The target is a bacterial response regulator transcription factor, or possibly one domain of it: MGITQYAGEHALTERETDVLRQIADGRSNKQIARFLDLAEETVKTHVKNILAKLRADDRTHAVTIAVRRGIIEL

The starting binder is a nanobody, numbered sequentially along its chain: QVQLAESGGGLVQAGGSLRLSCAASGRLSDLLAVGWFRQAPGKERDFVAGIFVKLGLRYYADSVKGRFTITRDNYKNTLYLQMDSLKPEDTAVYYCKGRRVVPGSDGPYDVWGQGTLVTVSS

This is the structural model for those sequences.
């Protein structure tokens, strides 16, 4: 079962969570693509969807939100 | 191959201060994340403060915000926890934790120190 739902929002997919963990590690989209064996454009799409789902202003803000909500851990 | 060793624990009166150190045998800058956890007797190990290394983002548990400060010295490969305004409920064994990638392995590994005891008396 997925992450707890927010009003009018959808949980991150498993792949989106994988991408977000790589962002927290400080990786670029190119590095994430190589690490996860994805096309760079696919990574960009995942990042766009992550920002939208979390209502984050940028990648760093998304990491902060995700830690606060327990989606990713230190 | 990174090993972590805590020091600086001890007995202190409520309202006092201590600084904990976590010395790493390798580079702290090569870790993905590094931070402090604590475990009071009979309790689970709880997060205290931590850093996502590459992004430089620092997080603190609500119970310690404003009283504890996490810093690191990459030159000395040492993580510090400055603990001010200590309370009896801060009494615990404090552990340093690092997360790293081991080349040729499936995923990141946690590395823990041995722990250092902090006792805060009223």
């Amino acid at each position: 079962m997925g992450i707890t739902q927010y009003a009018g929002e959808h949980a991150l997919t498993e792949r989106e969570t994988d991408v977000l963990r790589q962002i927290a590690d400080g990786r670029s989209n190119k590095q994430i693509a190589r690490f996860l064996d994805l096309a760079e454009e696919t990574v960009k799409t995942h990042v766009k969807n992550i920002l939208a789902k979390l209502r984050a202003d940028d990648r760093t803000h998304a990491v902060t939100i995700a830690v606060r909500r327990g989606i990713i851990e230190l | 191959q990174v090993q972590l060793a805590e020091s600086g624990g001890g007995l202190v009166q409520a309202g006092g201060s201590l600084r904990l150190s976590c010395a790493a045998s390798g580079r702290l800058s090569d870790l993905l994340a590094v931070g402090w956890f604590r475990q009071a007797p009979g309790k689970e190990r709880d997060f205290v403060a931590g850093i996502f290394v590459k992004l430089g983002l620092r997080y603190y548990a609500d119970s310690v915000k404003g009283r504890f400060t996490i810093t690191r010295d990459n030159y000395k490969n040492t993580l510090y926890l400055q603990m001010d305004s200590l309370k009896p409920e801060d009494t615990a064994v404090y552990y340093c934790k690092g997360r790293r990638v081991v080349p040729g392995s499936d995923g990141p590994y946690d590395v823990w120190g041995q722990g250092t005891l902090v006792t805060v008396s009223s």

The site spans helical residues of the target, including Ala24, Asp25, Thr60, Val63, Thr64 and Val67, along with Gly26 in a loop and Leu74 at the chain's end. All structures and binding effects here are computed, and none is measured. Every edit is to the binder, and the starting design is the first running best.

## Step 1: positions 50, 51, 55

In CDR2, Gly50 and Ile51 graze the target's Leu74, while Leu55 rests on its Ala24, Gly26 and Val63. Would you expect alanine in place of Gly50, histidine in place of Ile51 and phenylalanine in place of Leu55 to destabilise the complex?

Yes, severely, in the prediction. No reliable pose emerges, perhaps because the added bulk crowds the site.

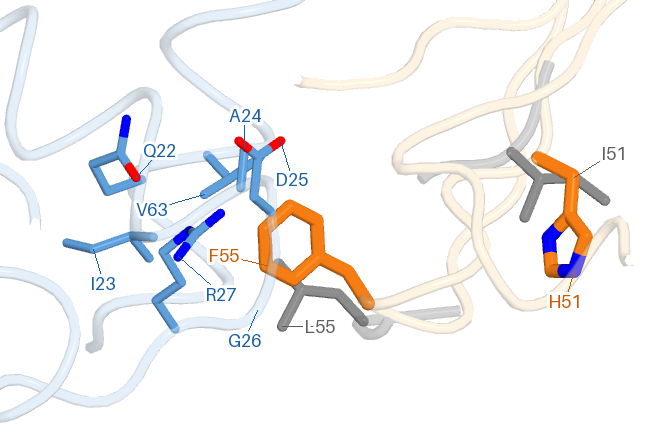
Phe55 and His51 overlaid on the earlier pose near target Ala24, Gly26 and Val63, with old side chains gray, new ones orange and target residues blue. These views use one predicted model apiece and draw its polar contacts as dashes; the text follows the consensus of the predictions, so the two can differ.

## Step 2: positions 32, 57, 59

Leu32 in CDR1 touches the target's Asp25. In CDR2, Leu57 covers target Thr60 and Val63, while Tyr59 hydrogen-bonds to target Thr64 and contacts Val67 and Leu74. What would you expect from isoleucine in place of Leu32, glycine in place of Leu57 and phenylalanine in place of Tyr59?

Expect much weaker predicted binding, with no settled pose. Losing the leucine side chain at 57 may matter, since glycine offers almost no nonpolar surface.

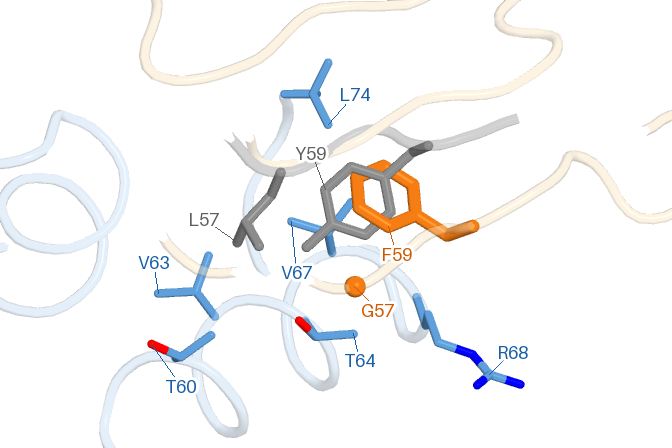
Phe59 and Gly57 near target Thr60, Val63 and Thr64.

## Step 3: positions 55, 57, 59

These three residues cover the target's Val63 and Val67. Up, down or flat: binding with asparagine in place of Leu55, phenylalanine in place of Leu57 and arginine in place of Tyr59?

Far down, as modelled, and the pose is uncertain. Polar and charged groups probably suit this greasy patch poorly.

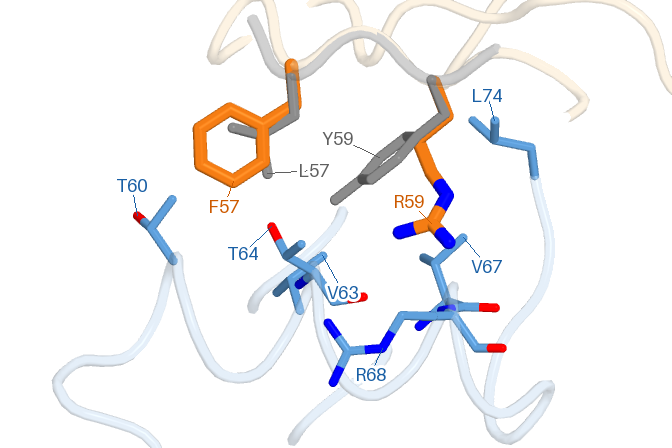
Arg59 and Phe57 overlaid on the earlier pose near target Val63 and Val67.

## Step 4: positions 52, 55

Phe52 in CDR2 touches the target's Ala24, Val63, Val67 and Leu74, sharing the first two with Leu55. What do tyrosine in place of Phe52 and tryptophan in place of Leu55 do to binding?

They greatly weaken predicted binding, leaving no dependable pose. Both are larger and may not fit.

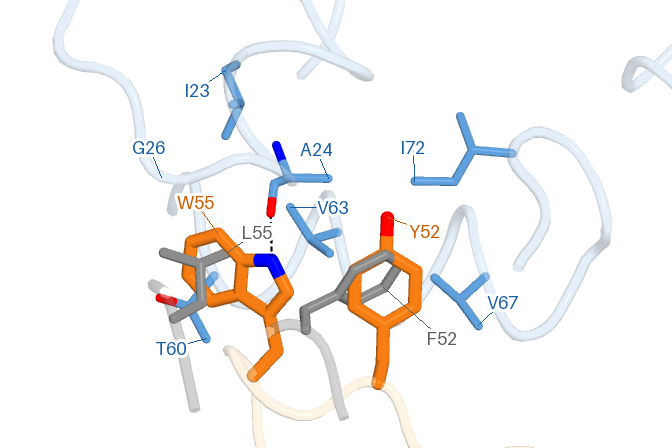
Tyr52 and Trp55 near target Ala24, Gly26 and Val63.

## Step 5: positions 32, 50, 52, 59

These residues reach the target's Asp25, Leu74 and both valines. Could asparagine in place of Leu32, phenylalanine in place of Gly50, arginine in place of Phe52 and valine in place of Tyr59 cost the binder some grip?

Yes, the predicted grip loosens sharply and no clear pose remains. Burying arginine among nonpolar residues is one plausible cause.

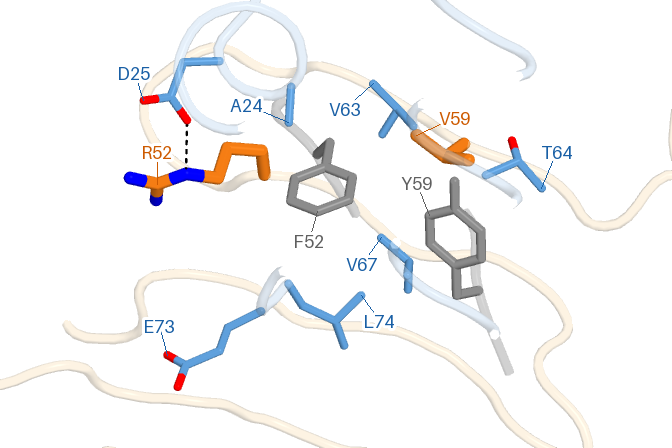
Arg52 and Val59 near target Val63, Val67 and Leu74.

## Step 6: positions 51, 52, 59, 97

Lys97 in CDR3 hydrogen-bonds to the backbone of target Leu74, a residue the other three also touch. Would glycine in place of Ile51, isoleucine in place of Phe52, phenylalanine in place of Tyr59 and glutamine in place of Lys97 destabilise the complex?

Yes, the modelled complex is much less stable. Without a trustworthy pose, the four effects cannot be separated.

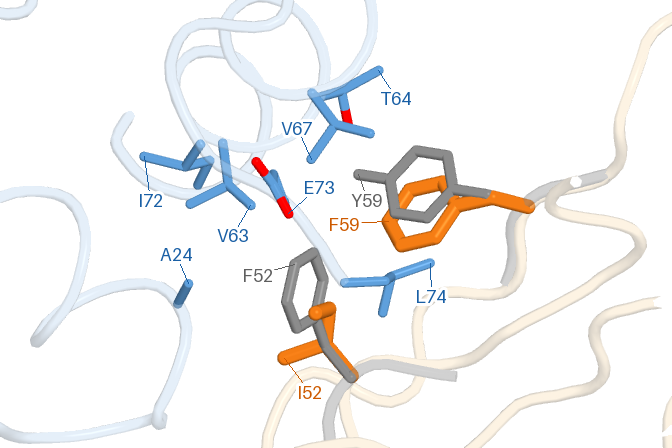
Phe59 and Ile52 overlaid on the earlier pose near target Val67 and Leu74.

## Step 7: positions 32, 59, 97

These residues hold the target's Asp25, Thr64, Val67 and Leu74. What would you expect from valine in place of Leu32, serine in place of Tyr59 and glutamate in place of Lys97?

Expect far weaker computed binding and an unresolved pose. Serine may lack reach, and the target's terminal carboxylate could repel glutamate.

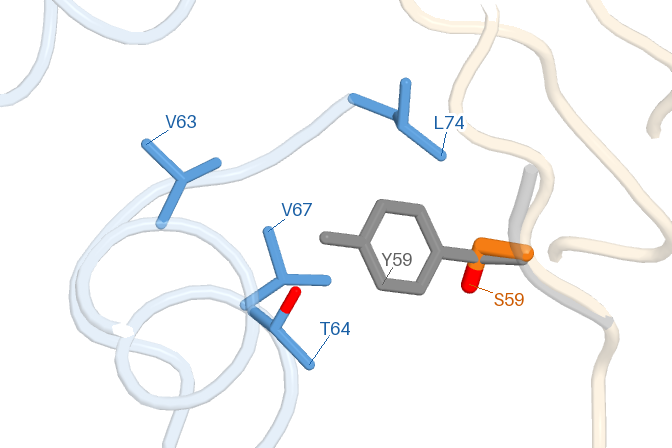
Ser59 overlaid on the earlier pose near target Thr64, Val67 and Leu74.

## Step 8: positions 34, 105

Neither Val34 in CDR1 nor Ser105 in CDR3 touches the target consistently. Up, down or flat: leucine in place of Val34 and threonine in place of Ser105?

Roughly flat, in the prediction. Leu34 just brushes target Leu74, while binder contacts with Gly26 and Thr60 and the hydrogen bond to Thr64 slip away. The starting design remains the running best.

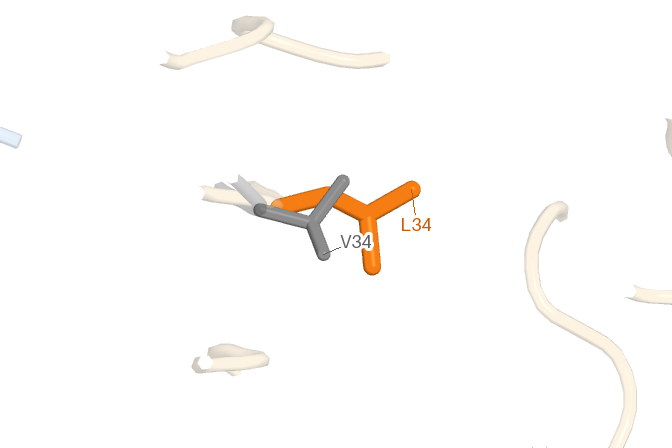
Leucine in place of Val34, with no target residue near enough to draw.

## Step 9: positions 50, 54

Gly50 skims the target's Leu74, and Lys54 in CDR2 lies against its Asp25 and Gly26. What do glutamate in place of Gly50 and arginine in place of Lys54 do?

They weaken predicted binding, and the pose is doubtful. Arginine keeps the charge, so suspicion falls on glutamate, which adds bulk and charge where there was no side chain.

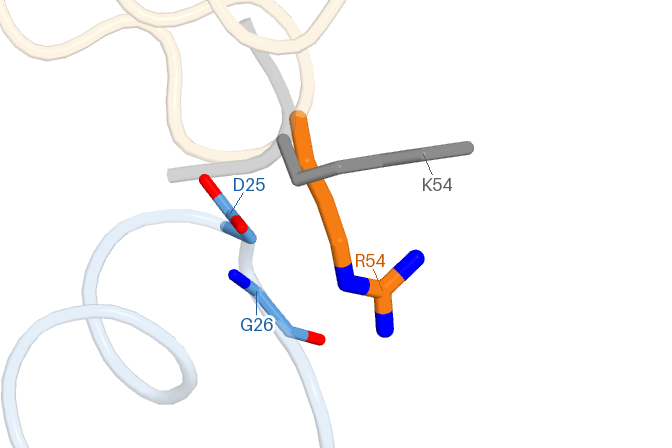
Arg54 overlaid on the earlier pose near target Asp25 and Gly26.

## Step 10: positions 106, 107

Asp106 and Gly107 in CDR3 make no lasting target contact. Could proline in place of Asp106 and leucine in place of Gly107 cost some grip?

No, the predicted grip tightens, and this becomes the running best. Pro106 meets target Phe35, Leu107 stays clear, and Leu55 leaves target Val63. A stiffer loop or the removal of an acid may help.

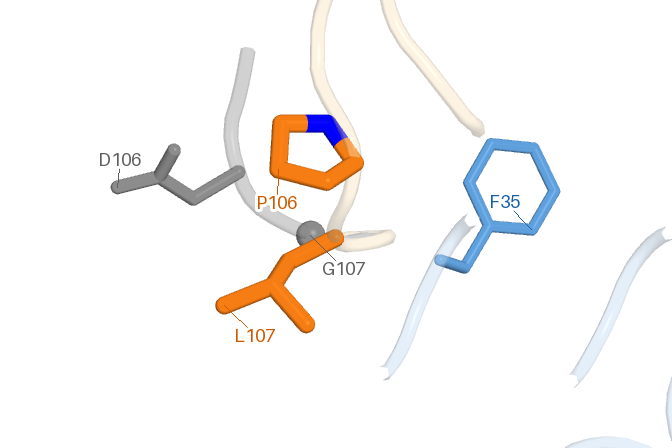
Pro106 and Leu107 with target Phe35, the old binder overlaid on the new pose.

## Step 11: positions 54, 59

Lys54 now touches target Gly26, and Tyr59 still bonds to target Thr64. Would phenylalanine in place of Lys54 and methionine in place of Tyr59 destabilise the complex?

No, predicted stability holds about steady, and the edits are dropped. Phe54 makes only glancing contact. Met59 lies along target Thr64, Val67 and Arg68, suggesting that nonpolar contact can compensate for the lost hydrogen bonds.

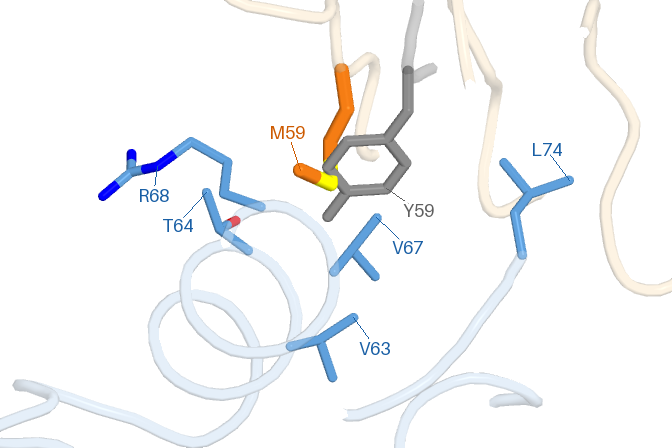
Met59 near target Thr64, Val67 and Arg68.

## Step 12: positions 52, 57, 97

Phe52 and Leu57 share the target's Val63, and Lys97 bonds to its Leu74. What would you expect from valine in place of Phe52, isoleucine in place of Leu57 and glycine in place of Lys97?

Expect much weaker modelled binding, with no credible pose. Valine may be too short to fill the space phenylalanine leaves.

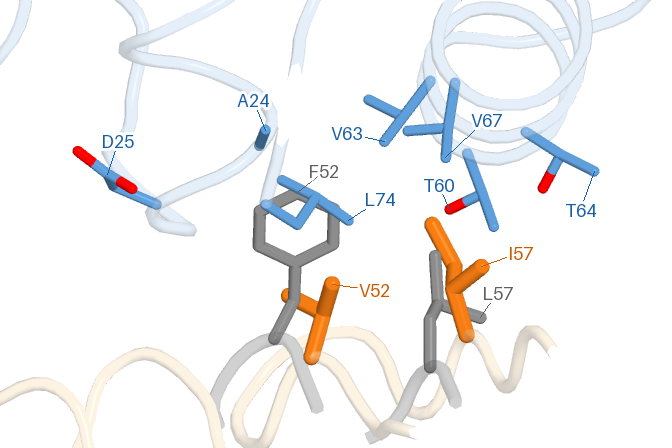
Val52 and Ile57 near target Thr60, Val63 and Val67.

## Step 13: positions 32, 52, 57, 108

Leu32 touches target Asp25, Phe52 and Leu57 cover the nonpolar patch, and Pro108 in CDR3 has no steady partner. Up, down or flat: isoleucine in place of Leu32, methionine in place of Phe52, valine in place of Leu57 and isoleucine in place of Pro108?

Far down, by prediction, without a firm pose. All four stay nonpolar, so shape may be the problem.

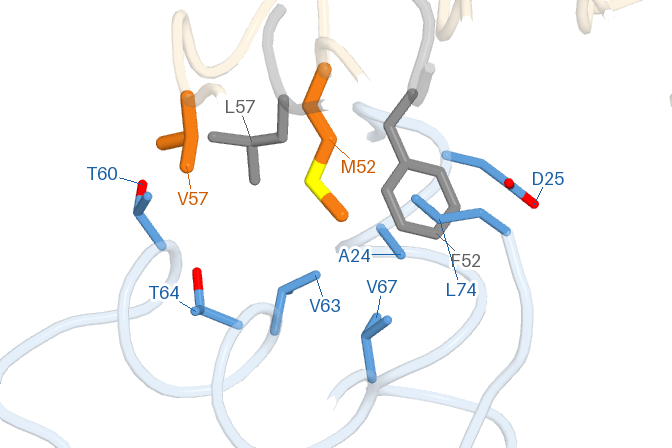
Met52 and Val57 near target Ala24, Thr60 and Val63.

## Step 14: positions 51, 57, 97

Ile51 grazes target Leu74, Lys97 bonds to it, and Leu57 covers target Thr60 and Val63. What do tyrosine in place of Ile51, isoleucine in place of Leu57 and leucine in place of Lys97 do?

Predicted binding barely changes, and the running best stands. Tyr51 and Ile57 keep the old contacts. Leu97 loses its bond, but Tyr59 gains one to the Leu74 backbone, perhaps compensating.

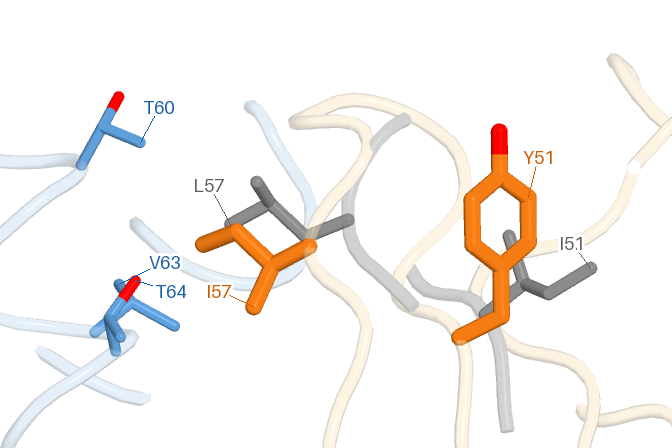
Ile57 and Tyr51, with target Thr60, Val63 and Thr64.

## Step 15: positions 52, 100, 106

Phe52 spans the nonpolar patch, Pro106 touches target Phe35, and Arg100 in CDR3 has no regular contact. Could leucine in place of Phe52, leucine in place of Arg100 and alanine in place of Pro106 cost some grip?

No, the computed grip tightens, and all three carry forward. Leu52 keeps only target Leu74, and the other two make no steady contact. However, binder Lys54 forms a salt bridge with Asp25, Ala33 reaches Leu74 and Leu55 regains Val63, though Leu57 loses it. The smaller residue at 52 may let its neighbours settle closer.

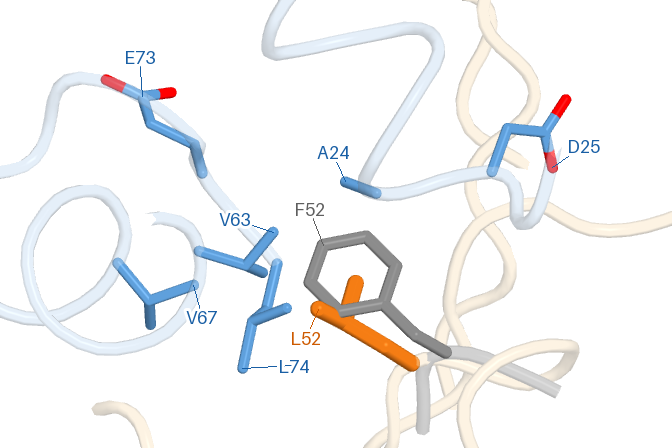
Leu52 near target Ala24, Val67 and Leu74.

## Step 16: positions 32, 101, 105

Leu32 touches target Asp25, while Val101 and Ser105 in CDR3 lack steady partners. Would tyrosine in place of Leu32, proline in place of Val101 and threonine in place of Ser105 destabilise the complex?

No, it is predicted to be more stable, making this the running best. Tyr32 hydrogen-bonds to the backbone of target Arg21 and covers Ala24 and Asp25. Pro101 brushes Asp25, Thr105 meets target Asp18, and Leu52 reaches Ala24. The wider footprint probably helps.

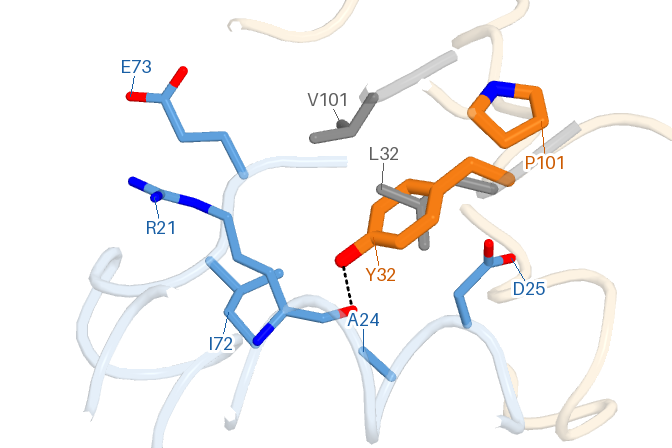
Tyr32 and Pro101 near target Arg21, Ala24 and Asp25.

## Step 17: positions 32, 58, 97, 108

Tyr32 bonds to target Arg21 and Lys97 to target Leu74, while Arg58 in CDR2 and Pro108 make no persistent contact. What would you expect from leucine in place of Tyr32, threonine in place of Arg58, arginine in place of Lys97 and serine in place of Pro108?

Expect stronger predicted binding, so these edits are kept. Leu32 touches only Asp25, Arg97 preserves the bond to Leu74, and Thr58 and Ser108 stay clear. Binder Arg99 trades a backbone bond to target Glu73 for a salt bridge with Asp25, which may outweigh the lost tyrosine contacts.

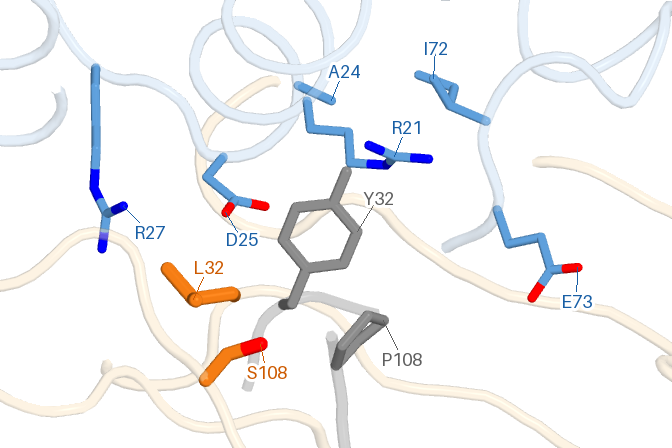
Leu32 and Ser108, with target Arg21, Ala24 and Asp25.

The overall best combines steps 10, 15, 16 and 17 and is predicted to bind far better than the start: QVQLAESGGGLVQAGGSLRLSCAASGRLSDLLAVGWFRQAPGKERDFVAGILVKLGLTYYADSVKGRFTITRDNYKNTLYLQMDSLKPEDTAVYYCRGRLPVPGTALSYDVWGQGTLVTVSS

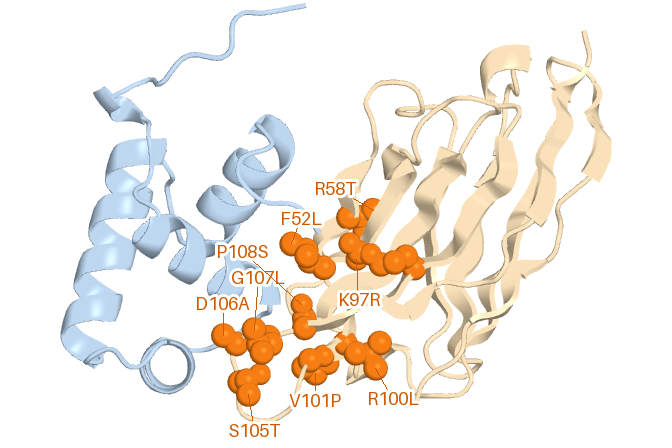
The final complex, with the target pale blue, the binder pale orange and changed side chains as orange spheres.

The predictions favor nonpolar cover for the target's Ala24, Val63, Val67 and Leu74, supplied by binder Ala33, Phe47, Leu52, Leu55 and Tyr59, with Leu57 on target Thr60. Position 59 seems to need reach, from tyrosine or methionine, and position 32 accommodates leucine or tyrosine. Positive residues suit the edges: Lys54 and Arg99 by target Asp25, and Arg97 at the Leu74 backbone, although that bond appears replaceable.

The predictions discourage replacing Gly50, putting aromatic or polar residues at 55, and using anything tried at 52 other than phenylalanine or leucine. Because edits always come in groups, each of these preferences is an inference.